Scientist: How does a binder grip a helical surface where leucine and tryptophan lie among polar side chains and positive charges? That is the problem at this site on Regulation of nuclear pre-mRNA domain containing 1B.

The target sequence is: MSSFSESALERKLSELSNSQQSVQTLSLWLIHHRKHAGPIVVVWHRELRKAKSSRKLTFLYLANDVIQNSKKKGPEFTKEFESVLVDAFSHVAREADEGCKKPLERLLNIWQERSVYGGEFIQQLKLSMEDSNSPQPKGRSRLSSQRDQSIRAAWPTQRRDGA

The starting minibinder, of 91 residues, is: MTIVERFMDIGARIGLGQLEGVEEKIDALLADLKPMSDEKQKKVIQRMYKALLEYIYSHESDDEESEDSLIASGIMELAEIVIDFLEKNPN

Here is the predicted structure of the unmutated complex.
């Protein structure tokens, strides 16, 4: 019921929506179970790769919320996500709906500004997005601007109140 | 009881496995939330999250099986139920 299991996480990920509330709710649950960070990140990565293109960016917003809000509790999530983020960013840049690249660049800029990861790793992530897009034509050319739907800006993940 | 107090109480019951009458309490909570305007629902949800975060901060535990950890987890499960319901039943 309230305990962690990989099947519970799979179900919660399948129900994850792009709303701030949905992401925050699952993020809190994951941080609550941070002793299981390894299995959590493995399941998250696997489910990201299986998810519909329209949902993949939301998985990265979830990872961002978890990484940033868990730092005060320990390094477990920052460390575990680092092992999969290069693949995850490359995958999402290649496989998600159009318009995902700008939000991903904003996310990486925020991570750099807040020192979430070191600058060399951030550069590796940026390069992984560019290389995955170069060799894969998606019949785009004429689709300039049809849907920069401005997927919500990166979430503010710090505690404003200082409680 | 305010709606936030009901939310915290119901979640605590879920976390502790005290499930008698809980389904009815959940239904009543959702029924009270459903007719609210989108703006009022957002404000209530923000207050629910604030109460949950204050609980977690005040009762930090490394033991997932402690009562405090079980209560927090139950409230998180209820938050998921509330969010899912409102998103599937917009006004």
């Amino acid at each position: 019921m309230s305990s962690f299991s990989e099947s519970a996480l799979e179900r919660k990920l399948s129900e994850l929506s792009n709303s701030q509330q949905s992401v925050q709710t699952l993020s809190l649950w994951l941080i609550h179970h941070r002793k299981h960070a390894g299995p959590i990140v493995v399941v998250w990565h696997r489910e990201l790769r299986k998810a519909k293109s329209s949902r993949k960016l939301t998985f990265l917003y979830l990872a961002n919320d978890v990484i940033q809000n868990s730092k005060k509790k320990g390094p477990e999530f920052t460390k575990e996500f680092e092992s999969v983020l290069v693949d995850a960013f490359s995958h999402v840049a290649r496989e998600a709906d159009e318009g995902c690249k700008k939000p991903l660049e904003r996310l990486l800029n925020i991570w750099q500004e807040r020192s979430v990861y070191g600058g060399e790793f951030i550069q590796q992530l940026k390069l992984s997005m560019e290389d995955s897009n170069s060799p894969q034509p998606k019949g785009r050319s004429r689709l300039s601007s049809q849907r920069d739907q401005s997927i919500r800006a990166a979430w503010p993940t710090q505690r404003r109140d200082g409680a | 009881m305010t709606i936030v107090e009901r939310f915290m109480d119901i979640g605590a019951r879920i976390g502790l496995g005290q499930l008698e009458g809980v389904e009815e309490k959940i239904d009543a909570l959702l029924a009270d939330l459903k007719p609210m305007s989108d703006e009022k629902q957002k404000k209530v949800i923000q207050r629910m999250y604030k109460a949950l975060l204050e609980y977690i901060y005040s009762h930090e535990s490394d033991d997932e099986e402690s009562e405090d950890s079980l209560i927090a987890s139950g409230i998180m499960e209820l938050a998921e139920i509330v969010i899912d319901f409102l998103e599937k039943n917009p006004n």

Colleague: It has to bury the greasy groups while leaving the polar ones a partner or access to water. All structures and binding outcomes here are computational estimates, with no measurement behind them.

Scientist: What does Y to S at position 49, in the binder's helix 3, do?

Colleague: Computed binding goes down. Y49 hydrogen-bonds to target T25 and rests against target L28, whereas serine, probably too short, keeps no stable contact. The start remains the working design.

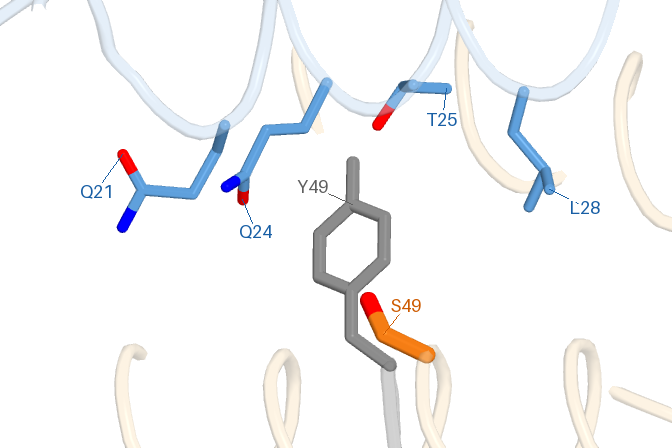
Y to S at position 49, with the old side chain gray, the new one orange, and target Q21, Q24, T25 and L28 blue. Only one of the repeated predictions is pictured each time, with dashes for its possible hydrogen bonds; the discussion ignores those that don't recur across predictions.

Scientist: And Y to F at position 57, further along that helix?

Colleague: Predicted binding is essentially unchanged, so tyrosine stays. Y57 has no steady partner in this model, while phenylalanine lies against target I31, R34, N69 and K73. Added contacts need not bring an advantage.

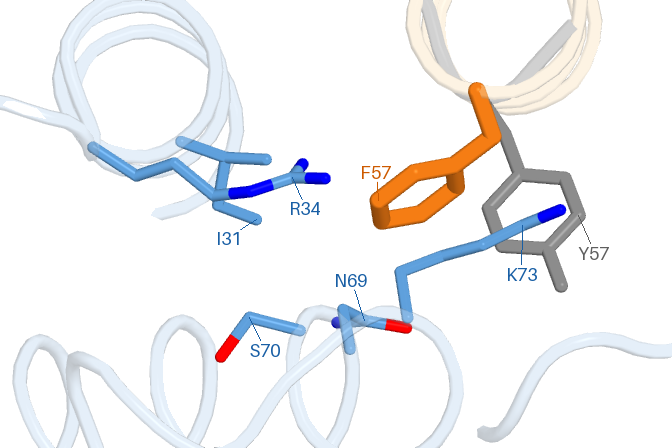
Y to F at position 57, the old binder overlaid on the new pose, with target I31, R34, N69 and K73.

Scientist: What about E to L at position 64, in the loop after helix 3?

Colleague: That design ranks far lower. E64 hydrogen-bonds to target H36, and with leucine the binder cannot be placed reliably. This loop may need a polar partner for the histidine.

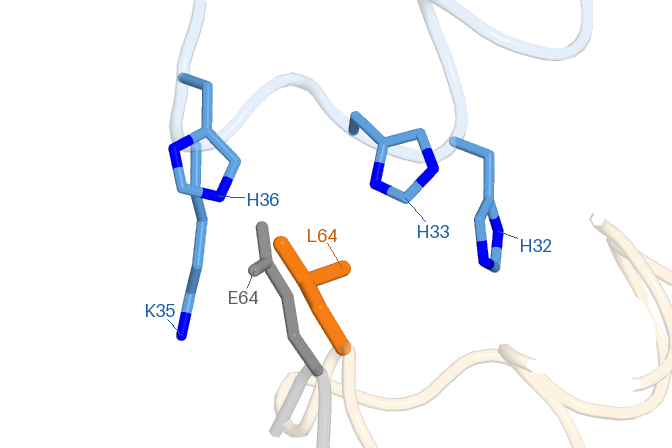
E to L at position 64, near target H32, H33, K35 and H36.

Scientist: How does I to L at position 83, in helix 4, fare?

Colleague: The modelled interaction gets much stronger, and this becomes the working design. Isoleucine touches target Q21, while leucine settles against target T25. The two are the same size, so moving the branch away from the backbone probably improves the fit, and leucine generally suits helices better.

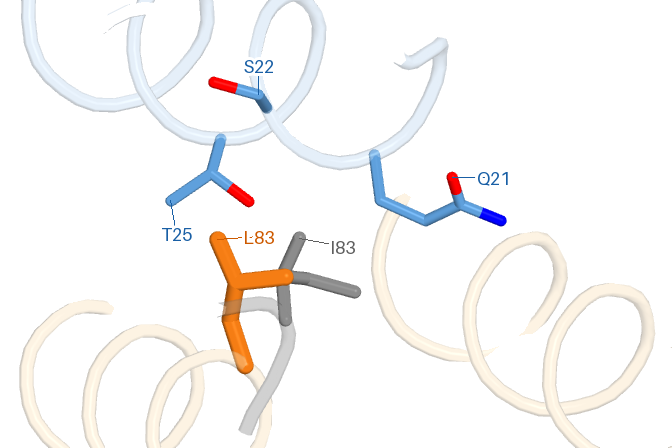
I to L at position 83, beside target Q21, S22 and T25.

Scientist: What follows from I to Y at position 56, in helix 3?

Colleague: Predicted binding is sharply reduced. I56 leans on target K73 and makes a backbone hydrogen bond with it. Tyrosine leaves the pose uncertain, perhaps because its ring is too bulky.

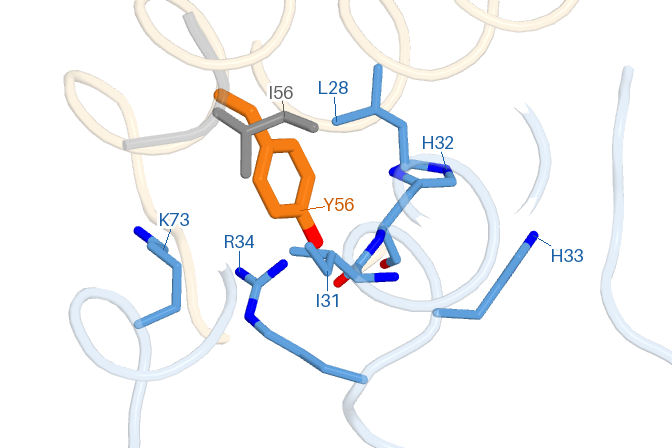
I to Y at position 56, overlaid on the earlier pose, with target L28, I31, H32 and K73.

Scientist: And I to V at position 56?

Colleague: Computed binding goes down steeply. Valine loses hold of target K73, and the binder shifts, gaining a salt bridge from its E60 to K73 but losing the bond from its Y49 to target T25. Being one carbon shorter apparently matters across the interface.

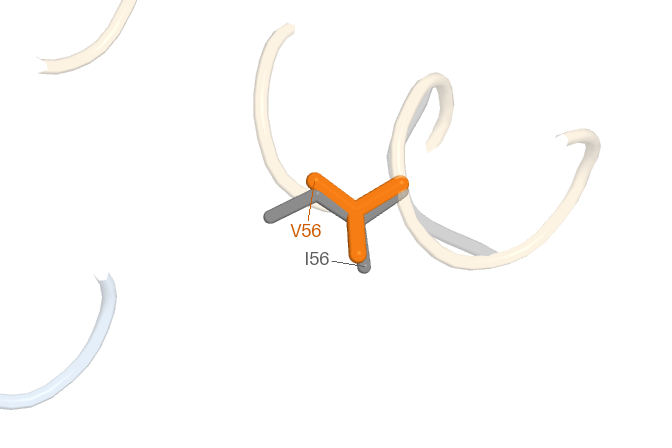
I to V at position 56, the old binder overlaid on the new pose, with no target residue near enough to draw.

Scientist: What happens with Y to W at position 49?

Colleague: The modelled interaction gets much weaker. In the working design, Y49 touches target Q21, Q24 and L28 and hydrogen-bonds to T25. Tryptophan meets Q24, T25 and L28 but lacks that bond and the Q21 contact, suggesting a larger ring cannot replace the phenol.

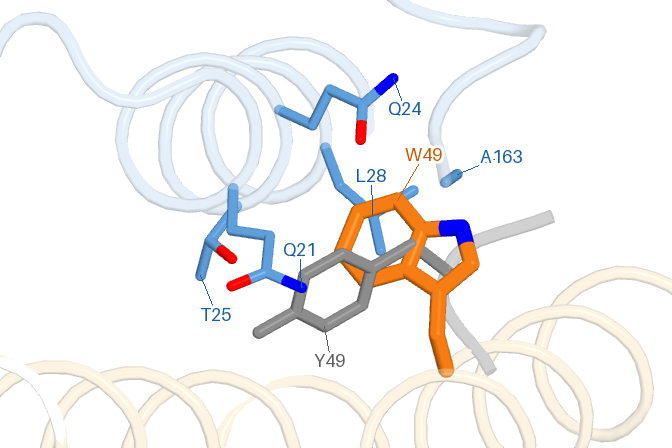
Y to W at position 49, among target Q21, Q24, T25 and L28.

Scientist: How about I to K at position 56?

Colleague: It ranks far lower. No dependable pose emerges, but putting a positive charge where isoleucine meets target K73 plausibly causes repulsion.

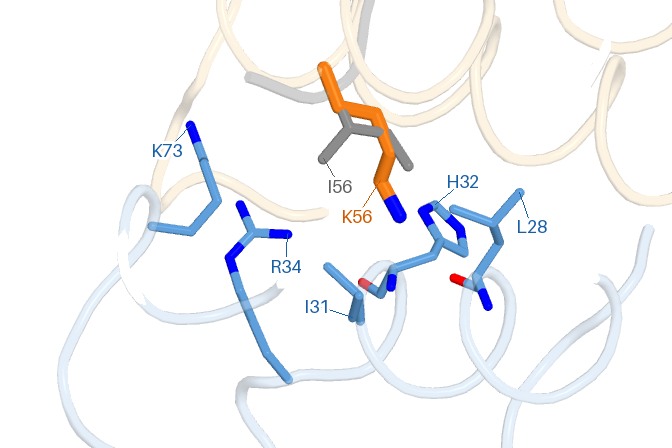
I to K at position 56, overlaid on the earlier pose, with target H32, R34 and K73.

Scientist: And Y to D at position 57?

Colleague: Predicted binding is reduced. In the working design, Y57 lies along target K72 and K73 and hydrogen-bonds to the backbone of target N69. Aspartate only grazes K73, and the binder moves. A ring against the lysines' carbon chains seems more useful than a short opposite charge.

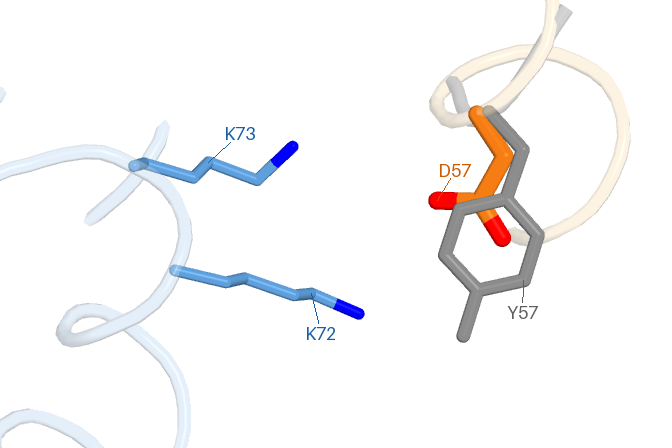
Y to D at position 57, the old binder overlaid on the new pose, with target K72 and K73.

Scientist: What does Y to L at position 49 give?

Colleague: A weaker modelled interaction. Leucine retains target Q24 and L28 but gives up Q21 and the bond to T25. Serine, tryptophan and leucine all lack that bond, so tyrosine's reach and hydroxyl probably both count.

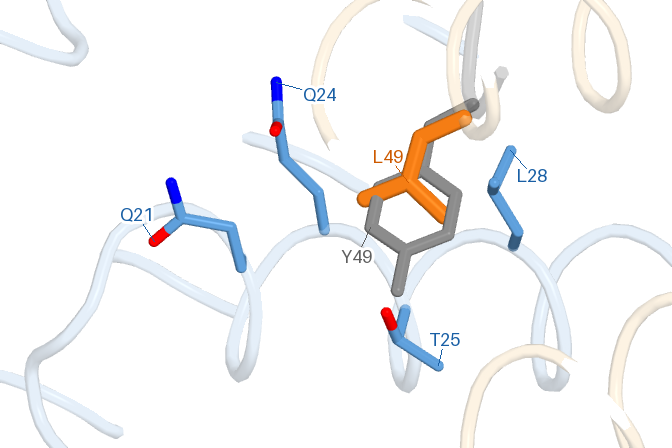
Y to L at position 49, facing target Q21, Q24, T25 and L28.

Scientist: A helical turn earlier, what about I to R at position 45?

Colleague: Computed binding goes down. Both residues touch target Q21, but binder Y49 loses its Q21 contact and its bond to target T25, bonding to target N69 instead. Arginine may be displacing its neighbour.

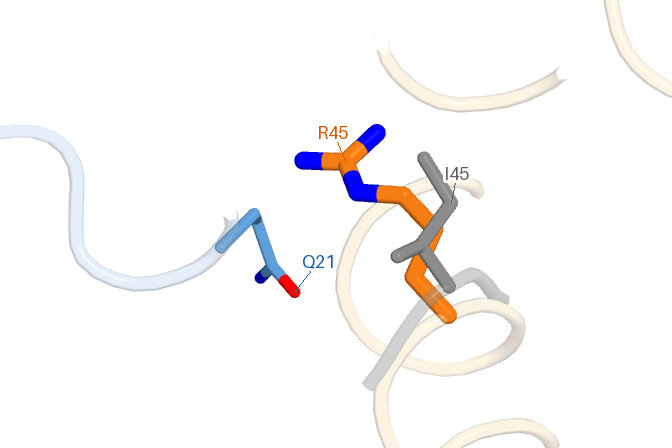
I to R at position 45, next to target Q21.

Scientist: What comes of H to I at position 59, in the loop?

Colleague: Predicted binding is greatly improved, and the mutation joins L83 in the working design. Histidine has no lasting contact, whereas I59 forms a backbone hydrogen bond with target K73. Binder E64 and S69 gain bonds to target H33 and H32 respectively, though binder E60 loses a salt bridge to target R34. The side chain probably acts by shaping the loop.

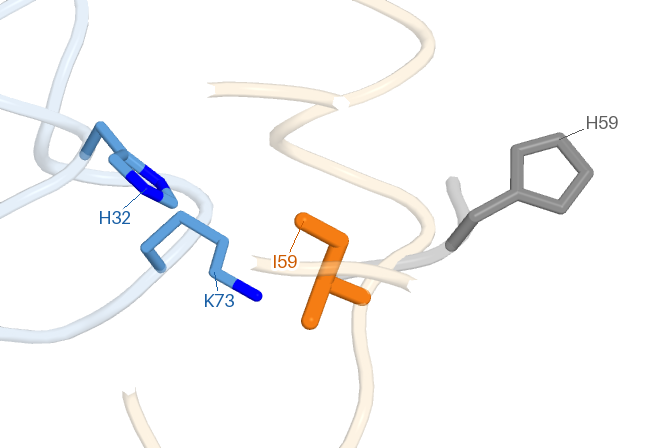
H to I at position 59, near target H32 and K73.

Scientist: And E to N at position 87, in helix 4?

Colleague: It ranks about level and is not kept. Glutamate only brushes target S17 and S19, and asparagine has no steady partner, so there seems little to lose.

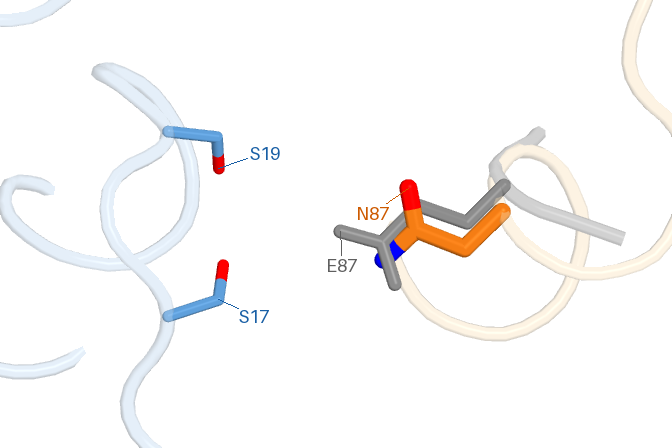
E to N at position 87, with target S17 and S19.

Scientist: In the same helix, how does E to Y at position 80 do?

Colleague: Computed binding goes up, and Y80 enters the working design. Glutamate's salt bridge to target K12 gives way to a ring nestled against target K12, T25 and W29, plus a hydrogen bond to the backbone of target L26. Covering this patch apparently outweighs losing the charge pair and the newly gained bonds to H32 and H33.

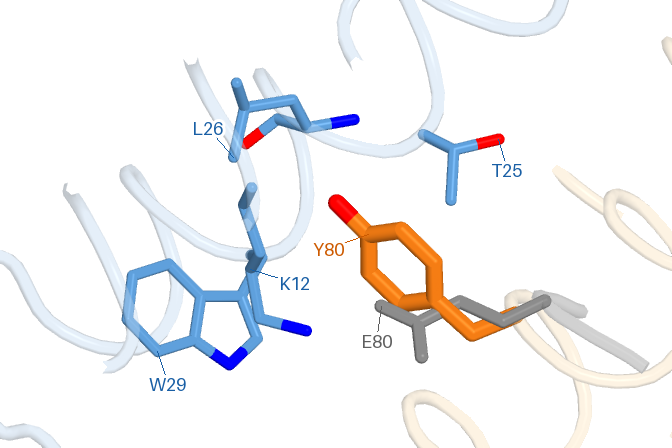
E to Y at position 80, among target K12, T25, L26 and W29.

Scientist: What about I to Y at position 45?

Colleague: That design ranks lower. Y45 keeps the contact with target Q21 and bonds to target T25, but binder Y49 loses its bonds to both. As with arginine, a larger residue seems to compete with Y49.

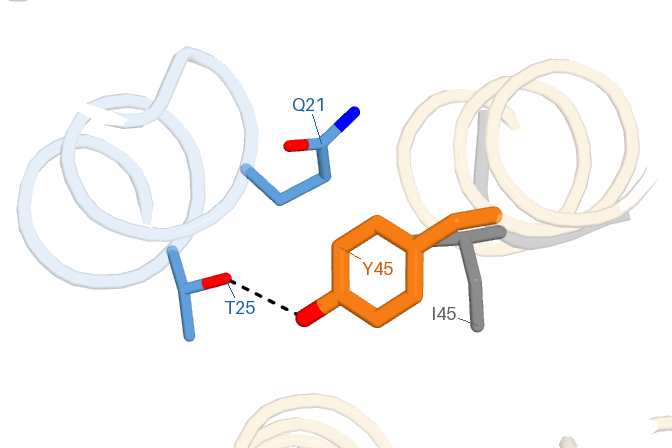
I to Y at position 45, beside target Q21 and T25.

Scientist: And I to M at position 56?

Colleague: Predicted binding is about the same, so isoleucine stays. Both touch target H32 and keep the backbone bond to target K73. Flexible, nonpolar methionine presumably fills much the same space.

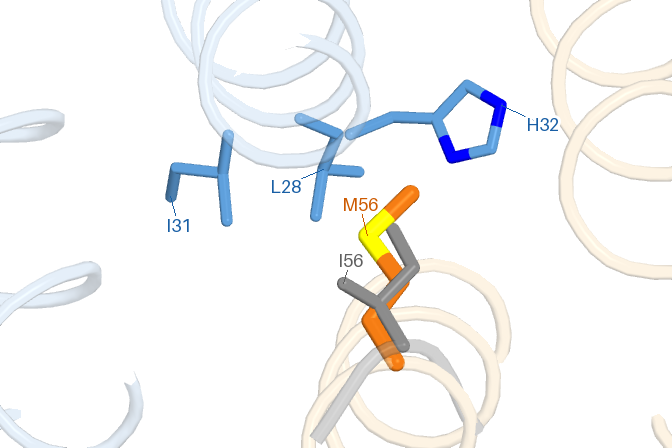
I to M at position 56, near target L28, I31 and H32.

Scientist: What does I to V at position 59 do?

Colleague: Computed binding holds roughly steady, and isoleucine is retained. Valine preserves the backbone bond to target K73, consistent with either branched residue supporting the same loop shape.

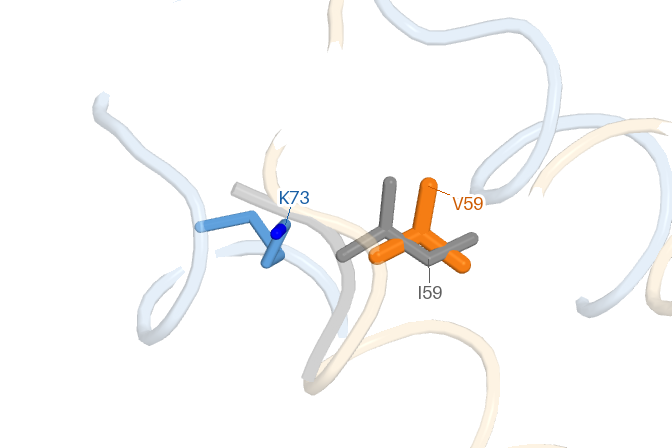
I to V at position 59, beside target K73.

Scientist: Which design ranks highest overall?

Colleague: The one carrying L83, I59 and Y80. It ranks far above the start, and its interface is confidently predicted.

Its sequence is: MTIVERFMDIGARIGLGQLEGVEEKIDALLADLKPMSDEKQKKVIQRMYKALLEYIYSIESDDEESEDSLIASGIMELAYIVLDFLEKNPN

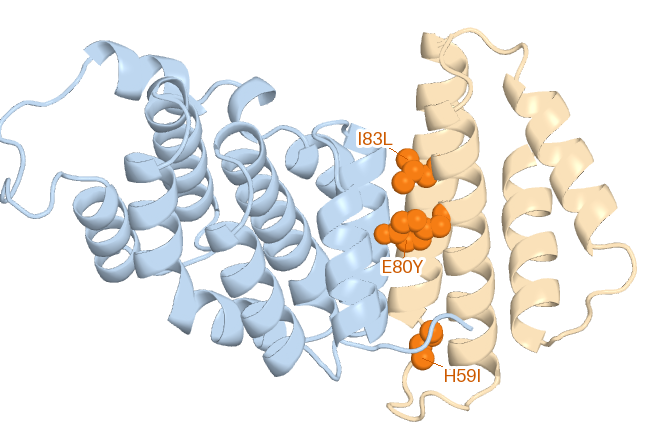
The whole final complex, with the target pale blue, the binder pale orange, and side chains that differ from the start as orange spheres.

Scientist: So what does this target want from a binder?

Colleague: The predictions favor surrounding target T25 and nearby L28 and W29 with well-fitted nonpolar surface and precise hydrogen bonds. On the binder, that means tyrosines at 49 and 80 and leucine at 83, with isoleucine at 45 leaving Y49 room. Around target K73, they favor isoleucine or methionine at binder position 56, an aromatic ring at 57, and isoleucine or valine at 59, while glutamate at 64 serves target H36.

They disfavor serine, leucine or tryptophan at 49, larger residues at 45, a shorter, aromatic or positive side chain at 56, aspartate at 57 and leucine at 64. Fit appears to matter more than simply offering the target's lysines an opposite charge.